The starting design is a 115-residue nanobody that sits with all three CDR loops against its target, a RusA-like crossover junction endodeoxyribonuclease from Actinomyces.

Target: MTTNAITTGAGVLVWEAPMRLAAADVLTGNGRDGRREKIRKTRAIRTVAEATARYRRAPHLHRARIVIGVDYPDRRRRDIHNLHWTVKPLVDGLTRAGLLPDDDDRHLDGITLQPSGRLSPKILGQRTYTFHIHVYQEPQP

Starting design: QLQLVESGGGLVQAGGSMRLSCAASRNIFPFFMGWHRQAPGKQRELVAKILVLMTSYADSVKGRFTISRDNTKNTVYLQMNSLKVEDTAVYYCAATHSSDVFDYWGQGTQVTVSS

Predicted complex (target, then binder):
Amino acid sequence: MTTNAITTGAGVLVWEAPMRLAAADVLTGNGRDGRREKIRKTRAIRTVAEATARYRRAPHLHRARIVIGVDYPDRRRRDIHNLHWTVKPLVDGLTRAGLLPDDDDRHLDGITLQPSGRLSPKILGQRTYTFHIHVYQEPQP
Amino acid sequence: QLQLVESGGGLVQAGGSMRLSCAASRNIFPFFMGWHRQAPGKQRELVAKILVLMTSYADSVKGRFTISRDNTKNTVYLQMNSLKVEDTAVYYCAATHSSDVFDYWGQGTQVTVSS
Repeated sequence: MTTNAITTGAGVLVWEAPMRLAAADVLTGNGRDGRREKIRKTRAIRTVAEATARYRRAPHLHRARIVIGVDYPDRRRRDIHNLHWTVKPLVDGLTRAGLLPDDDDRHLDGITLQPSGRLSPKILGQRTYTFHIHVYQEPQP
Repeated sequence: QLQLVESGGGLVQAGGSMRLSCAASRNIFPFFMGWHRQAPGKQRELVAKILVLMTSYADSVKGRFTISRDNTKNTVYLQMNSLKVEDTAVYYCAATHSSDVFDYWGQGTQVTVSS
């Protein structure tokens, strides 16, 4: 079965992976976390993302566009922009695994964060978020 | 396929400390991990779990046991302090990434606490 990524733009889907976090481990920016807790979560998210990319053999690209679909733990309305606090260390982790030489404008064409329309399951009694990472290789200029 | 191997068990005096290790066969750490134990004649019980940072403990071990993970070594630890005779059990490491039950289990390591 072909993926919808082939039909959504100029770039070609070259890699995808899910990353699941307990809701308590997600960083939203407007949460109740103190500074120390935010630092710990940032480091942890970056580490899990790096490990995910290595385990799932993320490619090494010169340029990419990233689309992340989010499964929320429930149907409550949320501002998806608050998840950029989790997405930033997530993408940094992918870069550390070698996905891109750096995550600046020269190599990263953009990050799109959008709801998937699906719910993330409870795992071991804990509410979770699932981040569906899609990496597109952009055509060379 | 994930394989889990426990180590660090043995005989320890009551009041003592012991650290169990669980080595994973793969280099990734997206798994949620747990330690279970089974004493003779009793059902297996969850002792501790760790997601990414969030930890949770059985009431019988809170304040005495600490679960942790080392992503660079693909290893999960259970630090057990102030051990009691009732902590005597076979301890099992377990993992899941996609299910509400643990999918992968180690073979267990015996911990014996003597008075």

None of these binders has been made or assayed, so structures and binding effects alike are computed predictions. Numbering is sequential along each chain and follows no antibody scheme.

In the binder's CDR2, the backbone of V52, L53 and M54 hydrogen-bonds to target D25, while the V52 and L53 side chains rest against the target helix carrying R40, K41, A44 and V48. Binder F32, K49, T96, D100 and F102 gather around the target loop containing I123 and L124, and binder R26 leans on target Y55. Each mutant is built from and compared with the best design so far, called the parent.

Upon the swaps M54S and D100E, the complex is predicted to form about as readily. Serine gives up methionine's packing against target Q126 but adds a hydrogen bond to target D25. Glutamate only grazes the target loop, losing aspartate's hydrogen bonds to the L124 and G125 backbone. The two effects cannot be separated, and neither swap is kept.

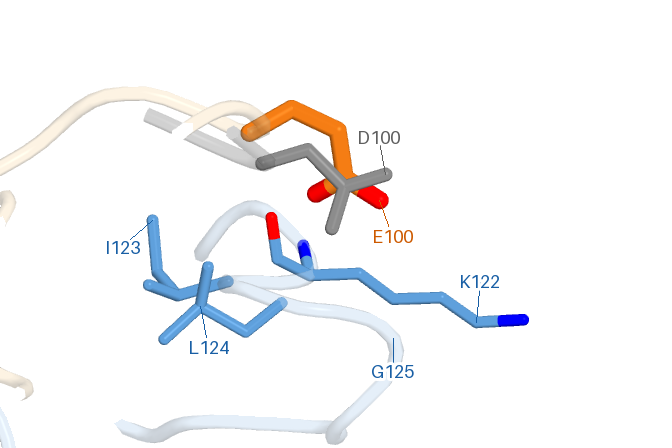
D100E beside target K122, I123, L124 and G125, with the old side chain gray, the new one orange and target residues blue. The close-ups each come from a single predicted structure, whose polar contacts are dashed; the text follows the consensus of the predictions, so the two can differ.

It is through F29W and F102H that the binder is next modified, and its predicted affinity rises. In CDR1, phenylalanine only brushes target V48 and A51, whereas the larger tryptophan settles against target T47. In CDR3, histidine lets go of target L124, and the loop's other contacts shift: binder H97 meets target Y55, and binder S98 pairs backbone to backbone with target R20. Either swap could be responsible, and both enter the parent.

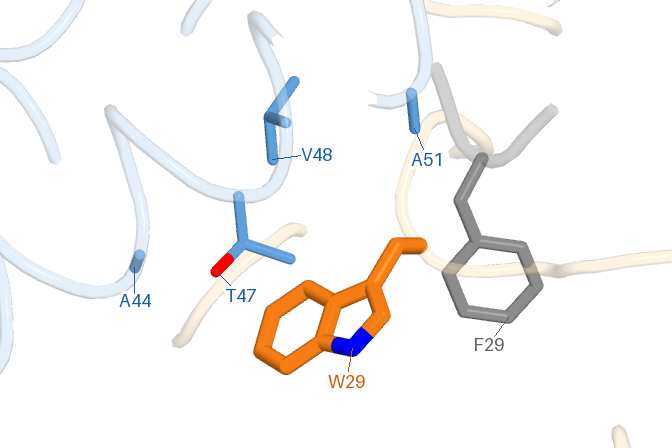
F29W with target A44, T47, V48 and A51.

With P30W and L53N, the mutant likely ranks far below the parent as a binder. No reliable bound arrangement emerges. In the parent, P30 touches target A51, and L53 lies against target R40, K41 and A44. Tryptophan may be too bulky for proline's place, or asparagine too polar to replace leucine's packing. Both are discarded.

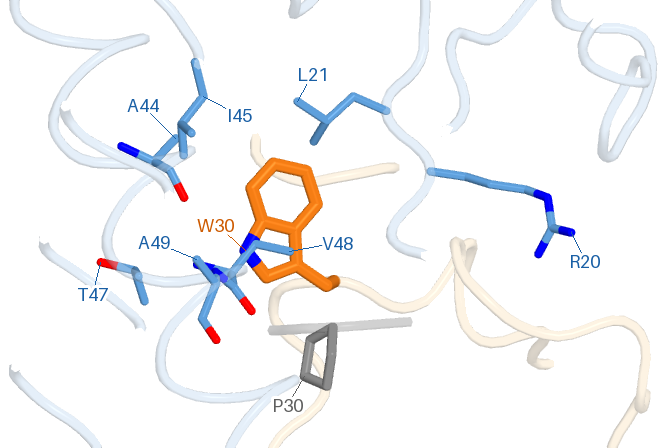
P30W laid onto the parent's pose, with target R20, L21, A44, T47 and V48.

The model says M54H leaves the interface about as strong. Histidine keeps methionine's contact with target A24 and loses that with Q126, while its backbone gains a hydrogen bond to target D25. This looks like an even trade, and the parent keeps methionine.

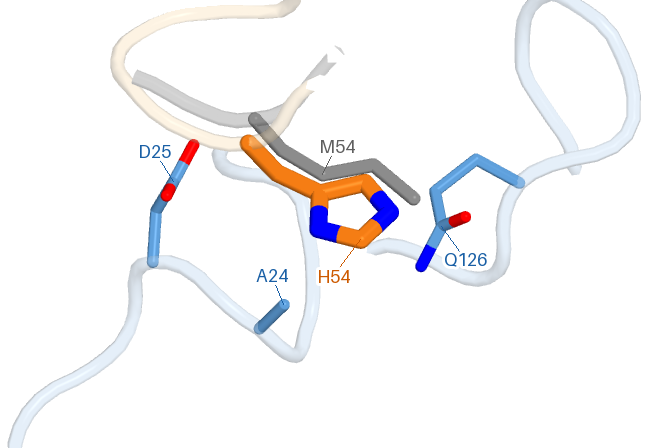
M54H with target A24, D25 and Q126.

D100E, now made alone, seems to help predicted binding. In this parent, aspartate hovers at the edge of target R20, Y55 and R56. Glutamate, one methylene longer, packs against Y55 and hydrogen-bonds to it, and its backbone bonds to R20. The extra reach probably pays here because CDR3 faces different partners than it does in the first mutant. E100 is carried forward.

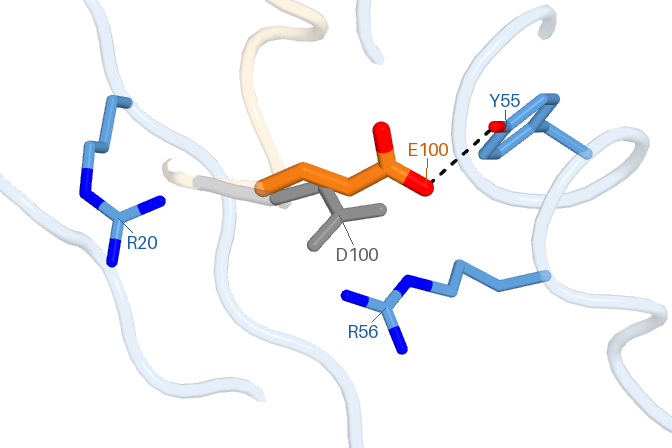
D100E with target R20, Y55 and R56.

The next mutant carries H102F, and its computed affinity roughly matches the parent's. The restored phenylalanine rests on target L124, as does binder F32, and binder P30 and F31 reach target Y55. However, CDR3 loses contacts with target I123 and T52 and its backbone pairing with R20. Gains and losses appear to cancel, so H102 stays.

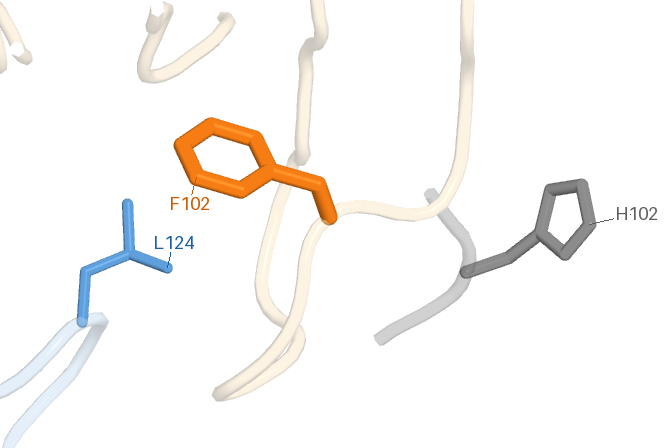
H102F with target L124, the parent laid onto the mutant's pose.

Upon T96I, the complex is expected to form more readily. Threonine lies against target I123, whereas isoleucine lies against L124, and binder K49 picks up a contact with target Q126. Replacing a hydroxyl-bearing side chain with a slightly larger hydrocarbon plausibly suits this greasy stretch of the target. This mutant becomes the parent.

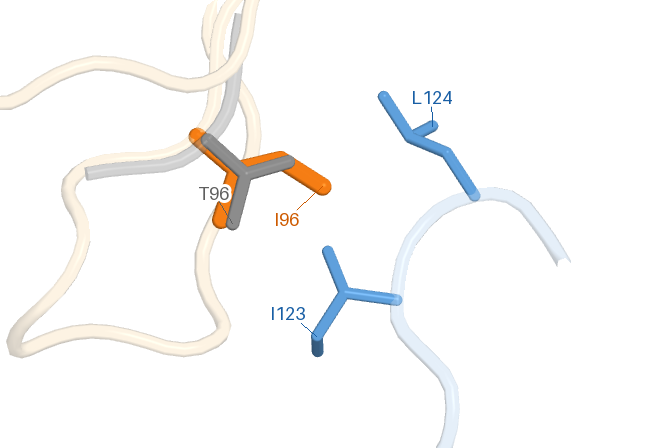
T96I with target I123 and L124.

When the binder is modified through H97S, its predicted affinity falls. The histidine ring spans target T52 and Y55, but serine scarcely reaches Y55. Next door, binder S98 loses its hydrogen bonds to target R20 and T52. The ring may therefore both supply packing and hold its neighbor in place. H97 is retained.

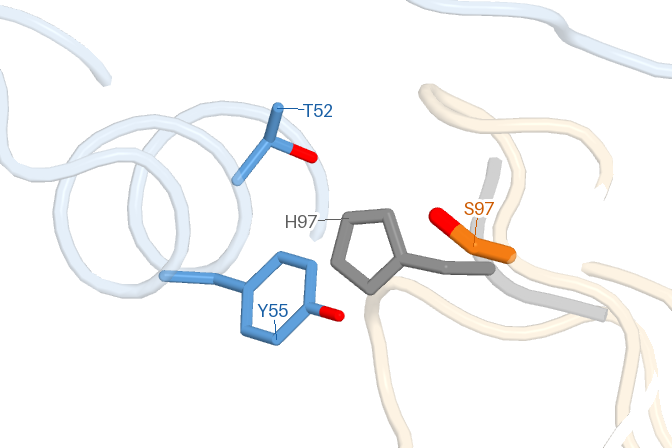
H97S with target T52 and Y55.

With I96F, the binder likely ranks far below the parent. Phenylalanine touches both target I123 and L124, where isoleucine touches only L124, so its own contacts do not explain the drop. Binder H97 and S98 both lose hold of target T52, which suggests that the bulky ring displaces CDR3. Isoleucine remains.

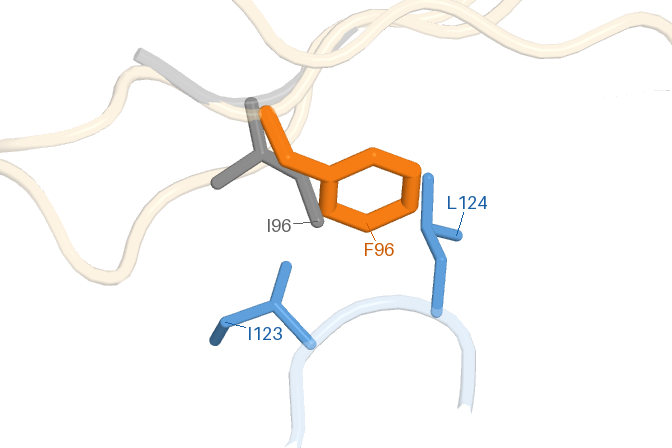
I96F with target I123 and L124.

According to the model, M54S on its own weakens the interface. Serine offers a side-chain hydrogen bond to target D25, but the backbone bond to D25 disappears, along with methionine's packing on target A24 and Q126. Since histidine is tolerated, the position seems to need enough bulk to pack. In the first mutant, the accompanying swap or the different parent may mask this cost. The parent keeps M54.

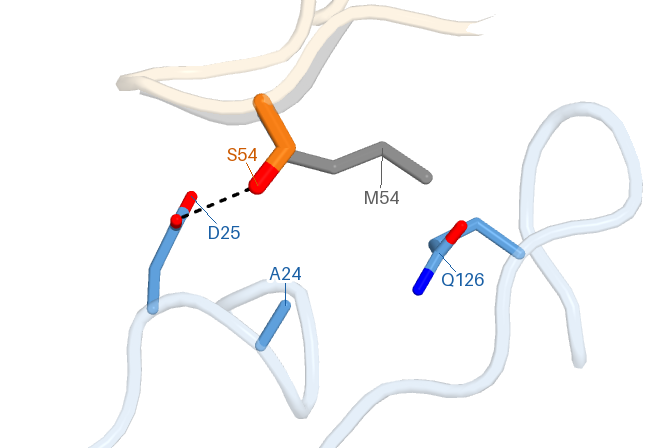
M54S with target A24, D25 and Q126.

The swap D103E seems, in the prediction, to help binding. Aspartate has no lasting contact with the target, and glutamate merely skims target L124. So faint a touch does not account for the gain, but E103 joins the parent.

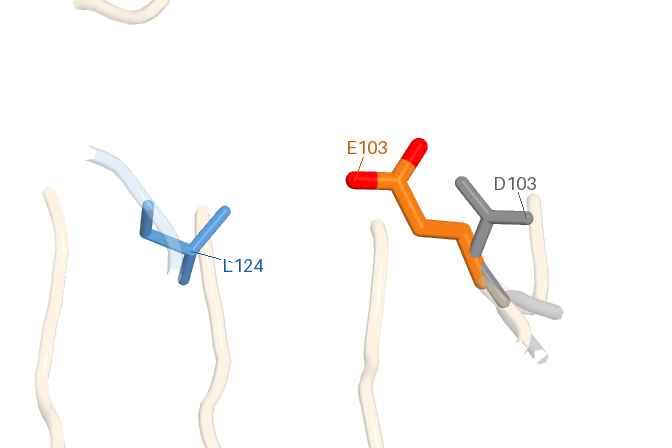
D103E with target L124.

The next mutant combines K49A and H102F, and its computed affinity increases over the parent's. Alanine gives up lysine's hydrogen bond to the target L124 backbone and its contact with Q126, yet still touches L124. Phenylalanine packs on that same leucine, where histidine has no steady partner. CDR1 gains contacts with target L21, T52 and Y55, while CDR3 loses some with R20 and T52. Trimming the lysine may let a nonpolar cluster close around L124, but K49A is not tested alone, and the neutral result for H102F comes from another parent. The pair shares the credit, and both are kept.

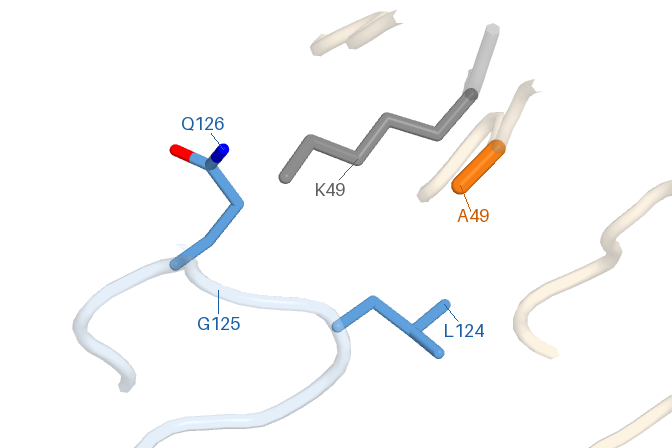
K49A with target L124, G125 and Q126.

Upon S99Y, the complex is predicted to form less readily. The serine's backbone hydrogen-bonds to target R20, whereas tyrosine only grazes target R20 and I123. Binder S98 loses its backbone bond to R20 too, and a new bond from binder S56 to target Q126 apparently does not compensate. A small side chain probably lets this part of CDR3 approach closely, and S99 stays.

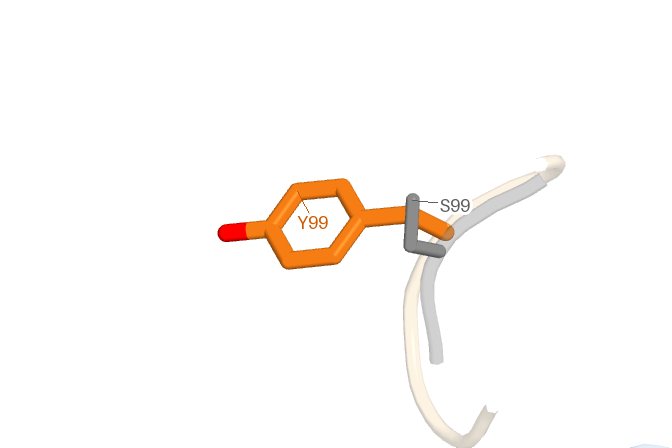
S99Y, with no target residue near enough to be drawn.

It is through N27K and V52K that the binder is modified next, and its predicted affinity falls steeply. The mutant cannot be placed on the target with confidence. In the parent, N27 hardly meets target A51, while V52 nestles against target L21 and V48. A long, charged lysine in that nonpolar spot is the likelier cause, although the swaps are not separated. Neither is kept.

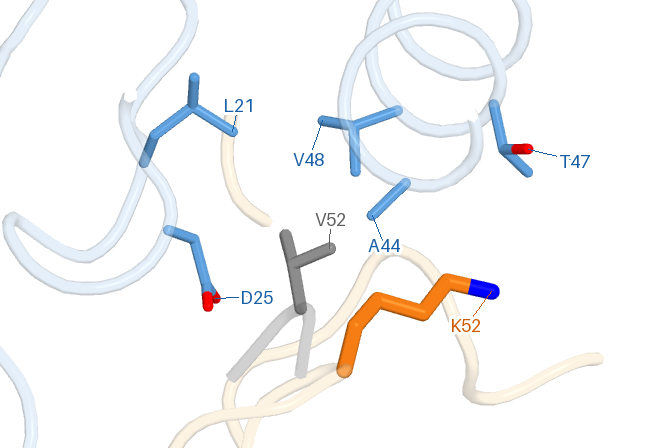
V52K with target L21, D25, A44, T47 and V48.

With F31H, the binder likely ranks below the parent. Histidine preserves phenylalanine's packing on target Y55 and adds a hydrogen bond to it, and binder R26 bonds to the Y55 backbone. However, binder Y104 loses its own bond to Y55, and binder S98 its backbone bond to target R20. Histidine may compete for a tyrosine that already has a partner. The parent keeps F31.

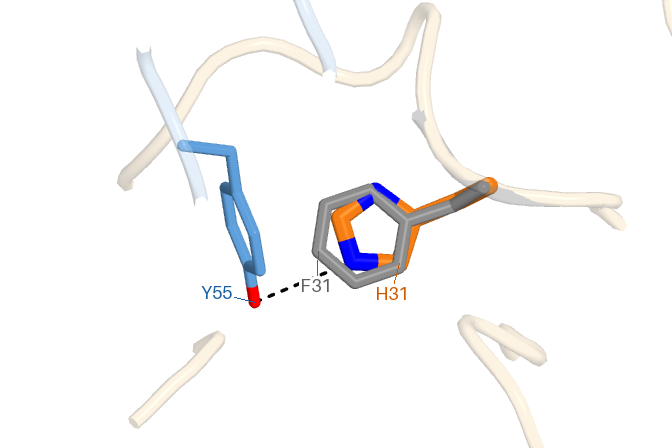
F31H with target Y55.

The best design overall is therefore the parent formed by K49A and H102F, which is predicted to bind far better than the start, with a confidently modelled interface. It differs from the start by F29W, K49A, T96I, D100E and D103E, position 102 having returned to phenylalanine.

Final design: QLQLVESGGGLVQAGGSMRLSCAASRNIWPFFMGWHRQAPGKQRELVAAILVLMTSYADSVKGRFTISRDNTKNTVYLQMNSLKVEDTAVYYCAAIHSSEVFEYWGQGTQVTVSS

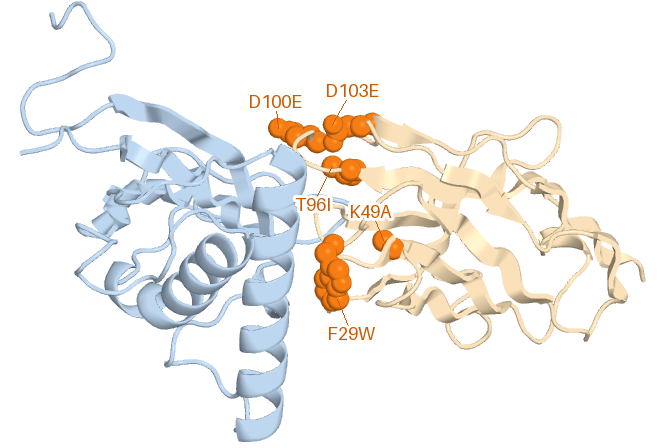
The final complex, with the target pale blue, the binder pale orange and side chains that differ from the start as orange spheres.

Against this target, the predictions favor a nonpolar collar around target L124, built from binder L46, A49, I96 and F102, with a medium-sized aliphatic side chain at 96. They favor rings around target Y55, supplied by binder P30, F31 and H97, with a hydrogen bond from Y104. Hydrophobic binder W29, V52 and L53 cover the target helix from R40 to V48. The binder backbone at 53 and 54 holds target D25, and that at 98 and 99 holds target R20. Glutamate is preferred to aspartate at binder 100 and 103, although E100 ends up against target P121 and I123 rather than Y55, and the benefit of E103 is unexplained.

The predictions disfavor shrinking binder 54 or 97 to serine, placing large aromatic rings at 96 or 99, and putting histidine at 31. They strongly disfavor the pairs P30W with L53N and N27K with V52K. A new hydrogen bond is a poor bargain here when it costs existing packing or a backbone bond.